Client: The target is the Asp23/Gls24 family envelope stress response protein from Varibaculum.

Target sequence: MNSDKEPTELAGITTVSARAIQTIAKAATAQRISVPGEQIKVSTRDDQGLLGIDISCPLSSQVVDTIVNTPDTSVFSLADAARRDIVTRVGKIAGVKVGRVNLRLTGIYKHQERRQLQ

Starting minibinder: SNLSFIIEFPLPADPKEKKGMNLRIKPIFEKGGELEQSPEEIELVRRLLLKALRTRLAIIREVRKELTPEERKLPYFSLENIREVKRQIRRLE

Predicted starting complex, target first:
């Protein structure tokens, strides 16, 4: 029912909720950057008639260590792969043209296990 | 002090900006963000940012070789931006 926010379109077009788009983008980002989805913030905006997506998350410390210590590896290739996955999955599932995707990498996430839970 | 960054990767809307314009790096040097970074974390971020900035500088220089004088005035390829990137590198070194 709640994908049903009274869409203004009547024929053959399903409006995908912002929450669904955020979920898709979080999943794609989490897979590429190896951080939990709860560390990932996603917002959407109008990008001149296209779907604009803003993503903010940290990098895992393991990924940063790999980037720093591997001569031919860069944060650019990681972010480009993540951005391409987001564009592909959101565009395909939501049926919309995605405009710009801003990926903000804003710190380092240390993978720490809660000791009592493991 | 803390050290953080923003890296932006917009899809280009203008195909005329295809020469290395698909990716944009925007390192952010912040003071006063108290995220309890250890010295080891700060050093790791510093090394990451230095690598990213040096790579961006190299990319800018390579792309400029194929640009017209007018294209070299675009903000991302301008001498002013190159100076700013160099300034950021010196600040981290």
């Amino acid at each position: 029912m709640n994908s049903d926010k009274e869409p203004t379109e009547l024929a053959g077009i399903t409006t995908v909720s912002a929450r669904a788009i955020q979920t898709i983008a979080k999943a794609a980002t989490a897979q590429r950057i190896s951080v939990p989805g709860e560390q990932i913030k996603v917002s959407t905006r109008d990008d001149q008639g296209l779907l604009g997506i803003d993503i903010s998350c940290p990098l895992s410390s393991q990924v940063v260590d790999t980037i720093v210590n591997t001569p031919d590896t860069s944060v650019f290739s990681l972010a480009d792969a993540a951005r391409r996955d987001i564009v592909t999955r959101v565009g395909k599932i939501a049926g919309v043209k995605v405009g710009r995707v801003n990926l903000r990498l804003t710190g380092i996430y240390k993978h720490q296990e809660r000791r009592q839970l493991q | 002090s803390n050290l953080s960054f923003i890296i932006e990767f917009p899809l280009p809307a203008d195909p005329k900006e295809k020469k290395g314009m698909n990716l944009r790096i925007k390192p952010i040097f912040e003071k006063g963000g108290e995220l309890e970074q250890s010295p080891e974390e700060i050093e790791l971020v510093r090394r990451l940012l230095l690598k990213a900035l040096r790579t961006r500088l190299a990319i800018i220089r390579e792309v400029r070789k194929e640009l017209t004088p007018e294209e070299r005035k675009l903000p991302y390829f301008s001498l002013e931006n190159i100076r700013e990137v160099k300034r950021q590198i010196r600040r981290l070194e």

Consultant: All structures and binding outcomes here are computed predictions, not measurements.

Client: The first trial is L48F, in the binder's first helix. What happens?

Consultant: It is expected to be a stronger binder, and becomes the best design so far. Leucine touches target V64 and I67; phenylalanine also reaches L59 and V75, probably filling this hydrophobic patch more fully. Binder F5 gains a backbone hydrogen bond with target G107 too.

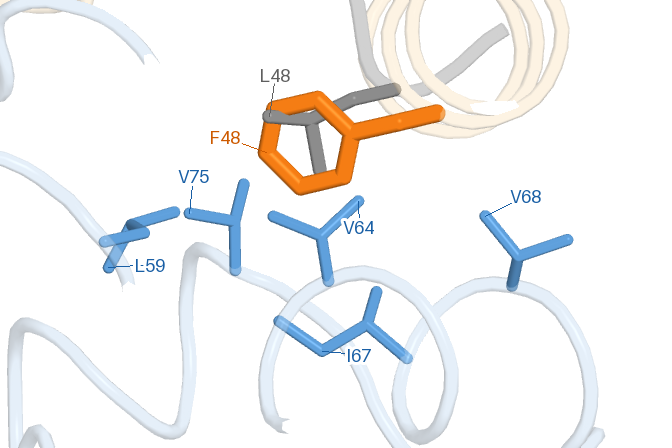
L48F beside target L59, V64, I67, V68 and V75, with the old side chain gray, the new one orange and target residues blue. Throughout, dashed lines are the polar contacts of just the one model drawn; the text counts only contacts that most of the models share.

Client: With F48 in place, what about R47E next door?

Consultant: Predicted binding is about the same, so R47 stays. Glutamate keeps the contact with target V68 but loses a hydrogen bond to N69, which appears dispensable.

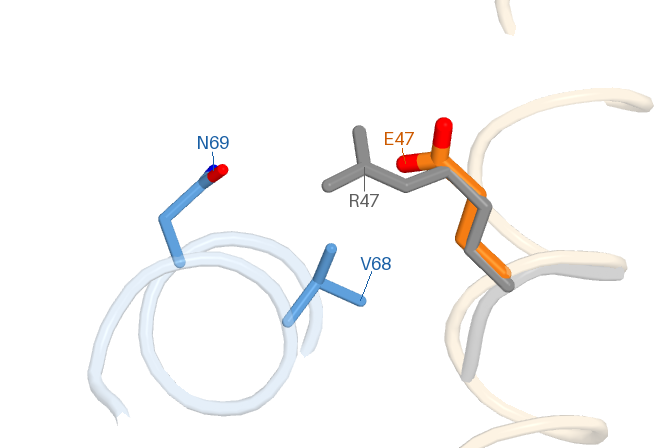
R47E with target V68 and N69.

Client: And F9W, in the binder's first strand?

Consultant: No real change is expected, and F9 remains. Tryptophan retains target F76, A79 and the backbone pairing with L103. It gives up packing against V75, L103 and L105 and a hydrogen bond to R83; the contacts don't explain why that costs so little.

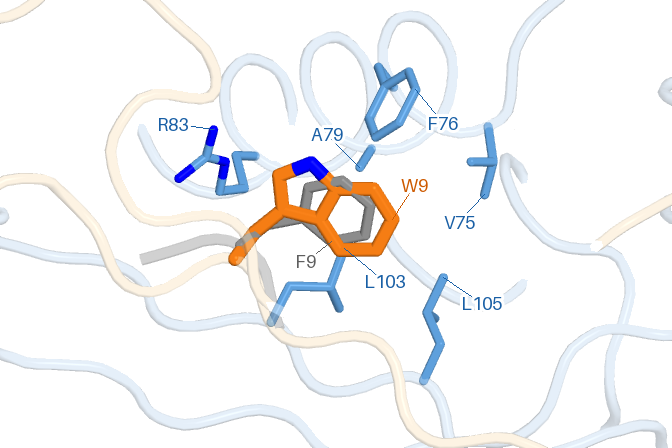
F9W with target V75, F76, A79, R83, L103 and L105.

Client: What does I6V do on that strand?

Consultant: It should bind comparably, by prediction, so the swap is dropped. Both side chains rest against target R104, suggesting that isoleucine's extra carbon adds little.

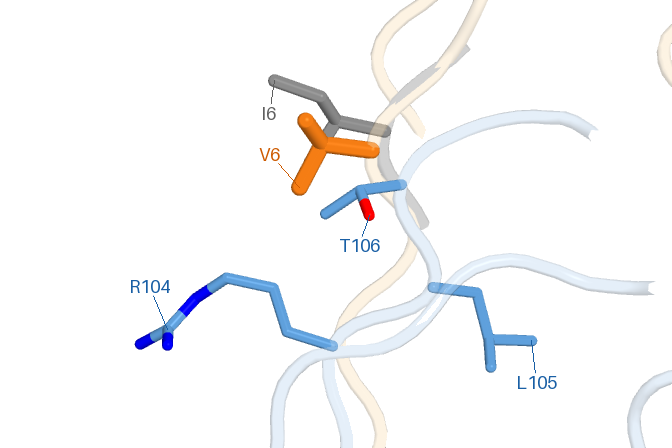
I6V with target R104, L105 and T106.

Client: How about its neighbor, F5V?

Consultant: That is expected to be a far weaker binder, so F5 stays. Phenylalanine lies against target L59, L105, G107 and I108. Valine keeps only L105, and its backbone hydrogen bond moves there from G107. Binder F9 picks up target R83, but losing the ring probably removes an anchor that seats the strand.

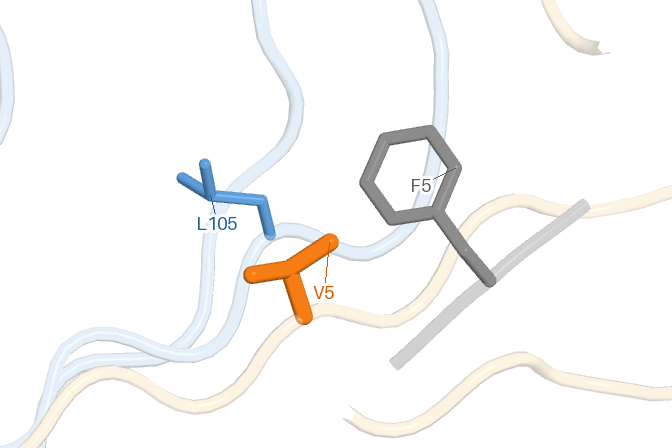
F5V near target L105, with the old binder laid onto the new pose.

Client: Back in the helix, what comes of T55W?

Consultant: Modelled binding holds level, and T55 is retained. Threonine and tryptophan both meet target F76, so the added bulk finds no new partner.

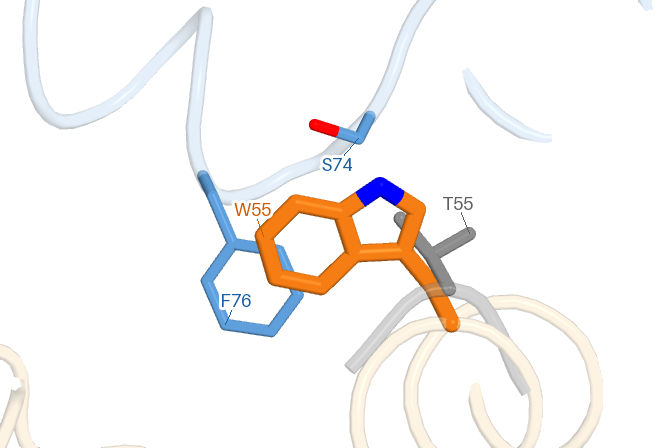
T55W with target S74 and F76.

Client: What about P10D, in the first strand?

Consultant: A far stronger binder is expected, making this the best design so far. Proline only grazes target R83 and N102, whereas aspartate forms a salt bridge and a backbone hydrogen bond with target R100. Binder E8 gains a hydrogen bond to target N102, and binder L11 reaches target A79. Some contacts go: binder F9 loses its bond to target R83 and its packing against L103, and binder V45 leaves target I108. The charge may help, as may removing proline, which constrains the backbone and suits strands poorly.

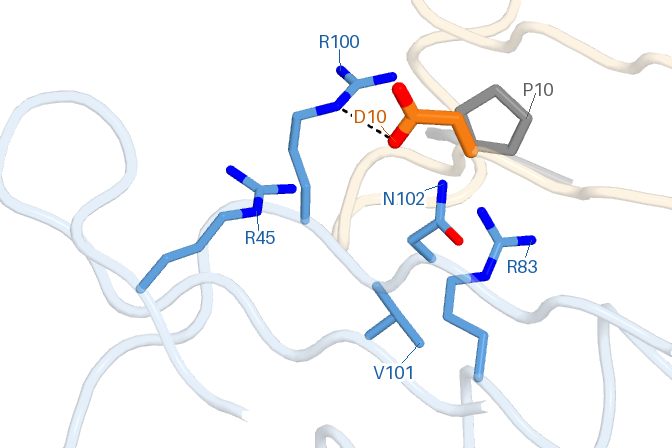
P10D with target R83, R100, V101 and N102.

Client: Carrying F48 and D10, how does the loop swap L35Y fare?

Consultant: The prediction hardly moves, so L35 stays. Tyrosine settles against target K110, which leucine only brushes, while binder F9 loses contact with target L105.

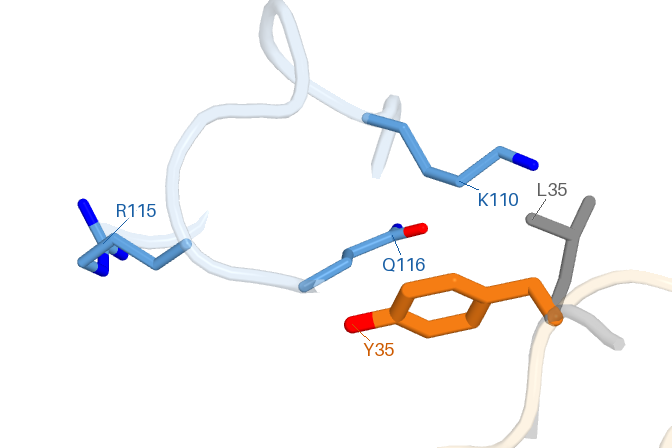
L35Y with target K110, R115 and Q116.

Client: And F9I in the strand?

Consultant: It is expected to bind about equally well, and is not adopted. Isoleucine keeps target V75, F76, A79 and the backbone pairing with L103. Target L105 passes to binder I7, amid other gains and losses nearby. Together with F9W, this suggests that several sizeable hydrophobic side chains fit here.

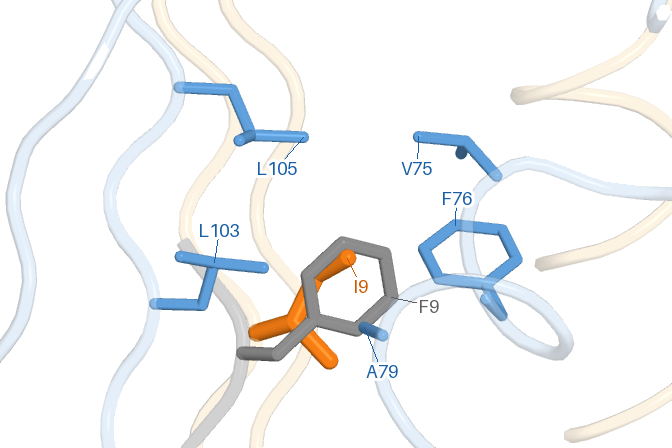
F9I with target V75, F76, A79, L103 and L105.

Client: What does L35N do in the loop?

Consultant: Expected binding is similar, and leucine remains. Asparagine has no lasting contact with the target, so touching target K110 from here seems unimportant.

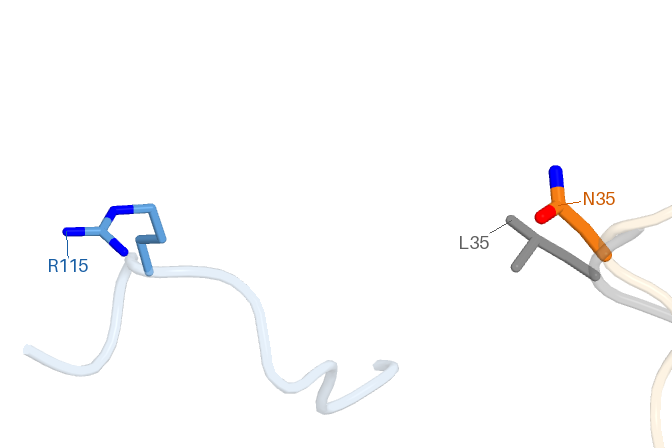
L35N with target R115.

Client: How does the helix take I59F?

Consultant: With no appreciable predicted change, so I59 is kept. Isoleucine touches target F76, while phenylalanine finds no steady partner, apparently at little cost.

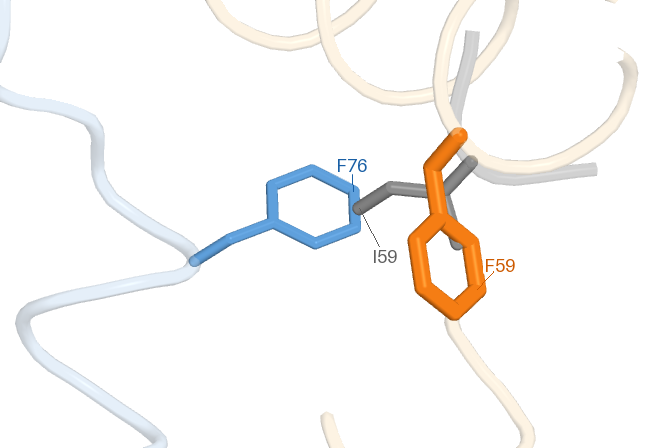
I59F with target F76.

Client: And R56N, in the same helix?

Consultant: This one is expected to be a stronger binder, and is now the best design so far. Arginine leans on target F76, while asparagine makes no consistent contact. Binder F9 regains packing against target L103, and binder L11 loses target A79. Removing a long, charged side chain may let the strand settle, but the contacts don't clearly explain the gain.

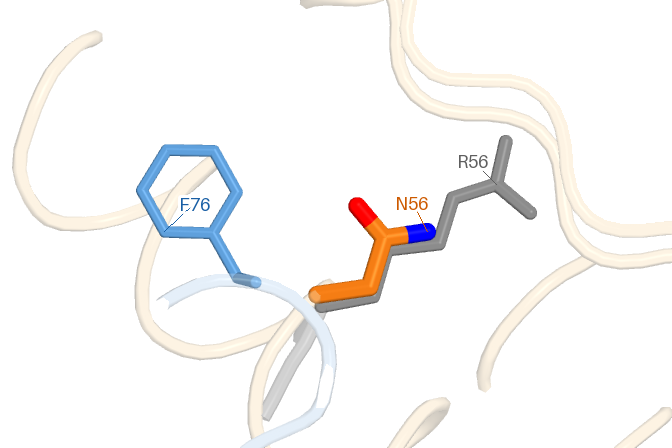
R56N with target F76.

Client: With N56 added, what about M21Y in a binder loop?

Consultant: Computed binding is essentially unchanged, so M21 stays. Neither residue holds on to the target, although binder E8 gains contact with target R104.

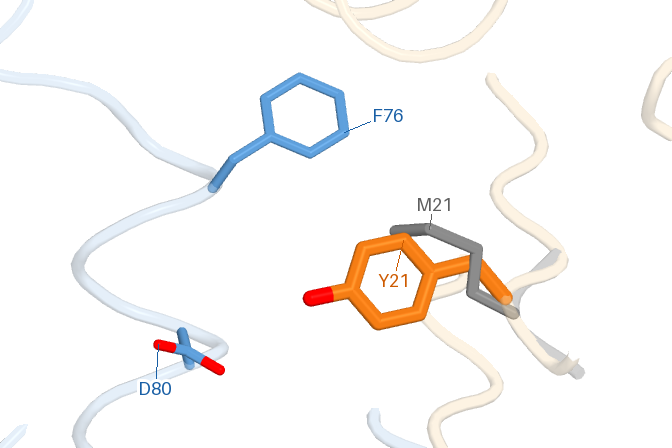
M21Y with target F76 and D80.

Client: What happens with A13S, just past the first strand?

Consultant: Neither a stronger nor a weaker binder is expected, and alanine remains. Both residues touch target V87 and V98 and pair with the backbone of G99. Serine adds hydrogen bonds to the V98 and G99 backbone, which may only repay the cost of taking its hydroxyl out of water.

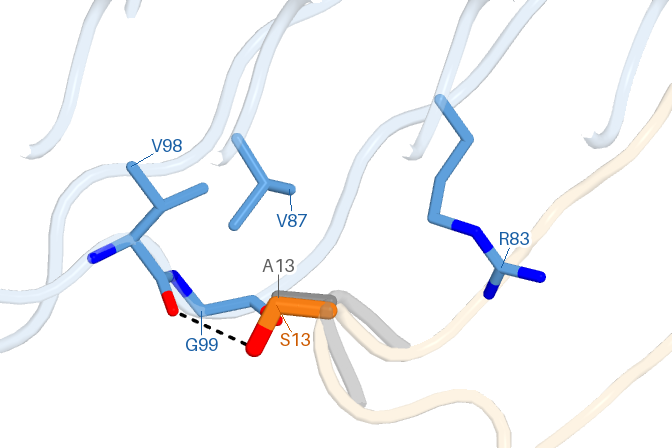
A13S with target R83, V87, V98 and G99.

Client: And D10S, back in the strand?

Consultant: The two are predicted to bind alike, so D10 stays. Serine loses the salt bridge but keeps the backbone bond to target R100, and adds hydrogen bonds to R100 and N102. Binder E8 shifts from target N102 to R104. Negative charge thus seems optional: the earlier gain may owe more to replacing proline with a small polar residue.

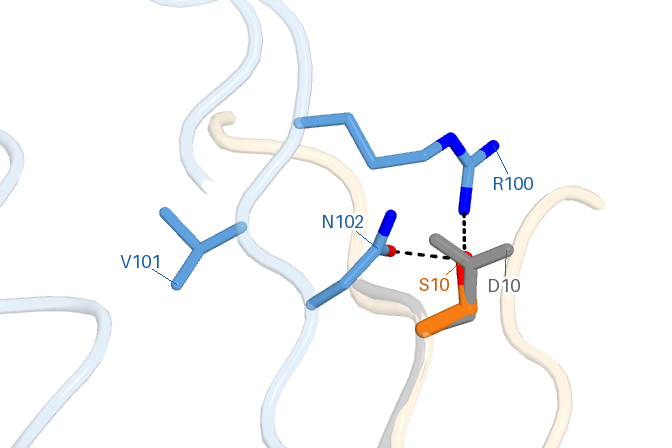
D10S with target R100, V101 and N102.

Client: How does L44N do in the helix?

Consultant: It comes out about even in predicted binding, and is left out. Leucine's packing against target V64, D65 and V68 gives way to a hydrogen bond with D65, perhaps a fair exchange.

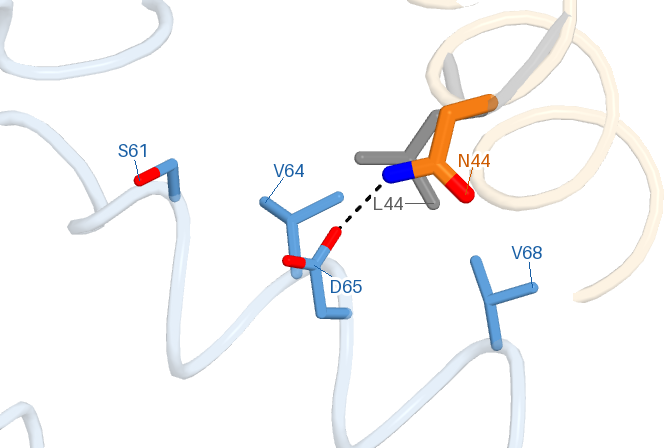
L44N with target S61, V64, D65 and V68.

Client: What about E8W, in the first strand?

Consultant: Little difference in binding is expected, so E8 remains. Glutamate touches and hydrogen-bonds to target N102; tryptophan lies against target R104 instead, which may compensate.

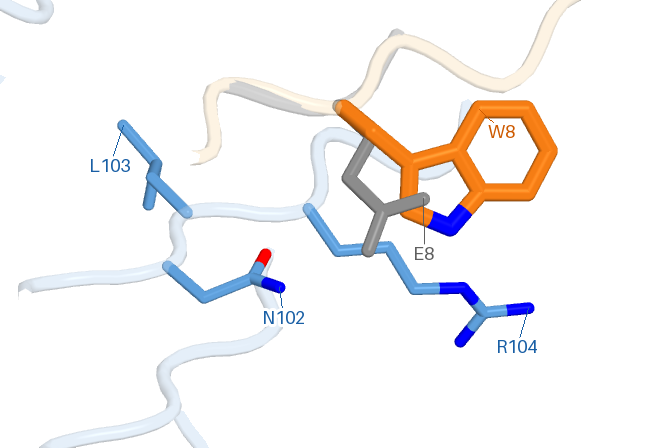
E8W with target N102, L103 and R104.

Client: Which design is best overall?

Consultant: The one carrying L48F, P10D and R56N. It is expected to be a far stronger binder than the start, and its interface is predicted with confidence.

Its sequence: SNLSFIIEFDLPADPKEKKGMNLRIKPIFEKGGELEQSPEEIELVRRFLLKALRTNLAIIREVRKELTPEERKLPYFSLENIREVKRQIRRLE

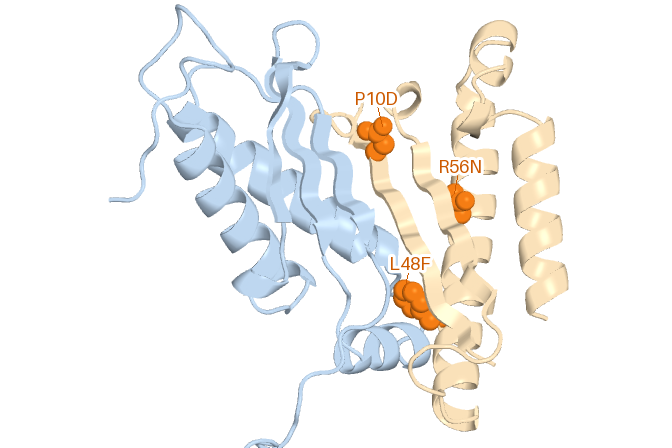
The whole final complex, with the target pale blue, the binder pale orange and side chains that differ from the start as orange spheres.

Client: So what does this target want from a binder?

Consultant: The predictions favor a binder strand and adjoining loop that pair with the target backbone from G99 to G107. Along that strand, they favor phenylalanine at position 5 against target L59 and I108, a sizeable hydrophobic residue at 9 against target F76 and A79, and a small polar residue, aspartate or serine, at 10 beside target R100.

In the binder helix, they favor phenylalanine over leucine at 48, against target L59, V64, I67 and V75, and asparagine over arginine at 56. Binder K51 hydrogen-bonds to the backbone of target I67, T70 and T73, though no trial tests its importance.

They argue against shrinking binder position 5 to valine or having proline at 10. Adding aromatic bulk at binder positions 8, 9, 21, 35, 55 or 59 brings no predicted benefit.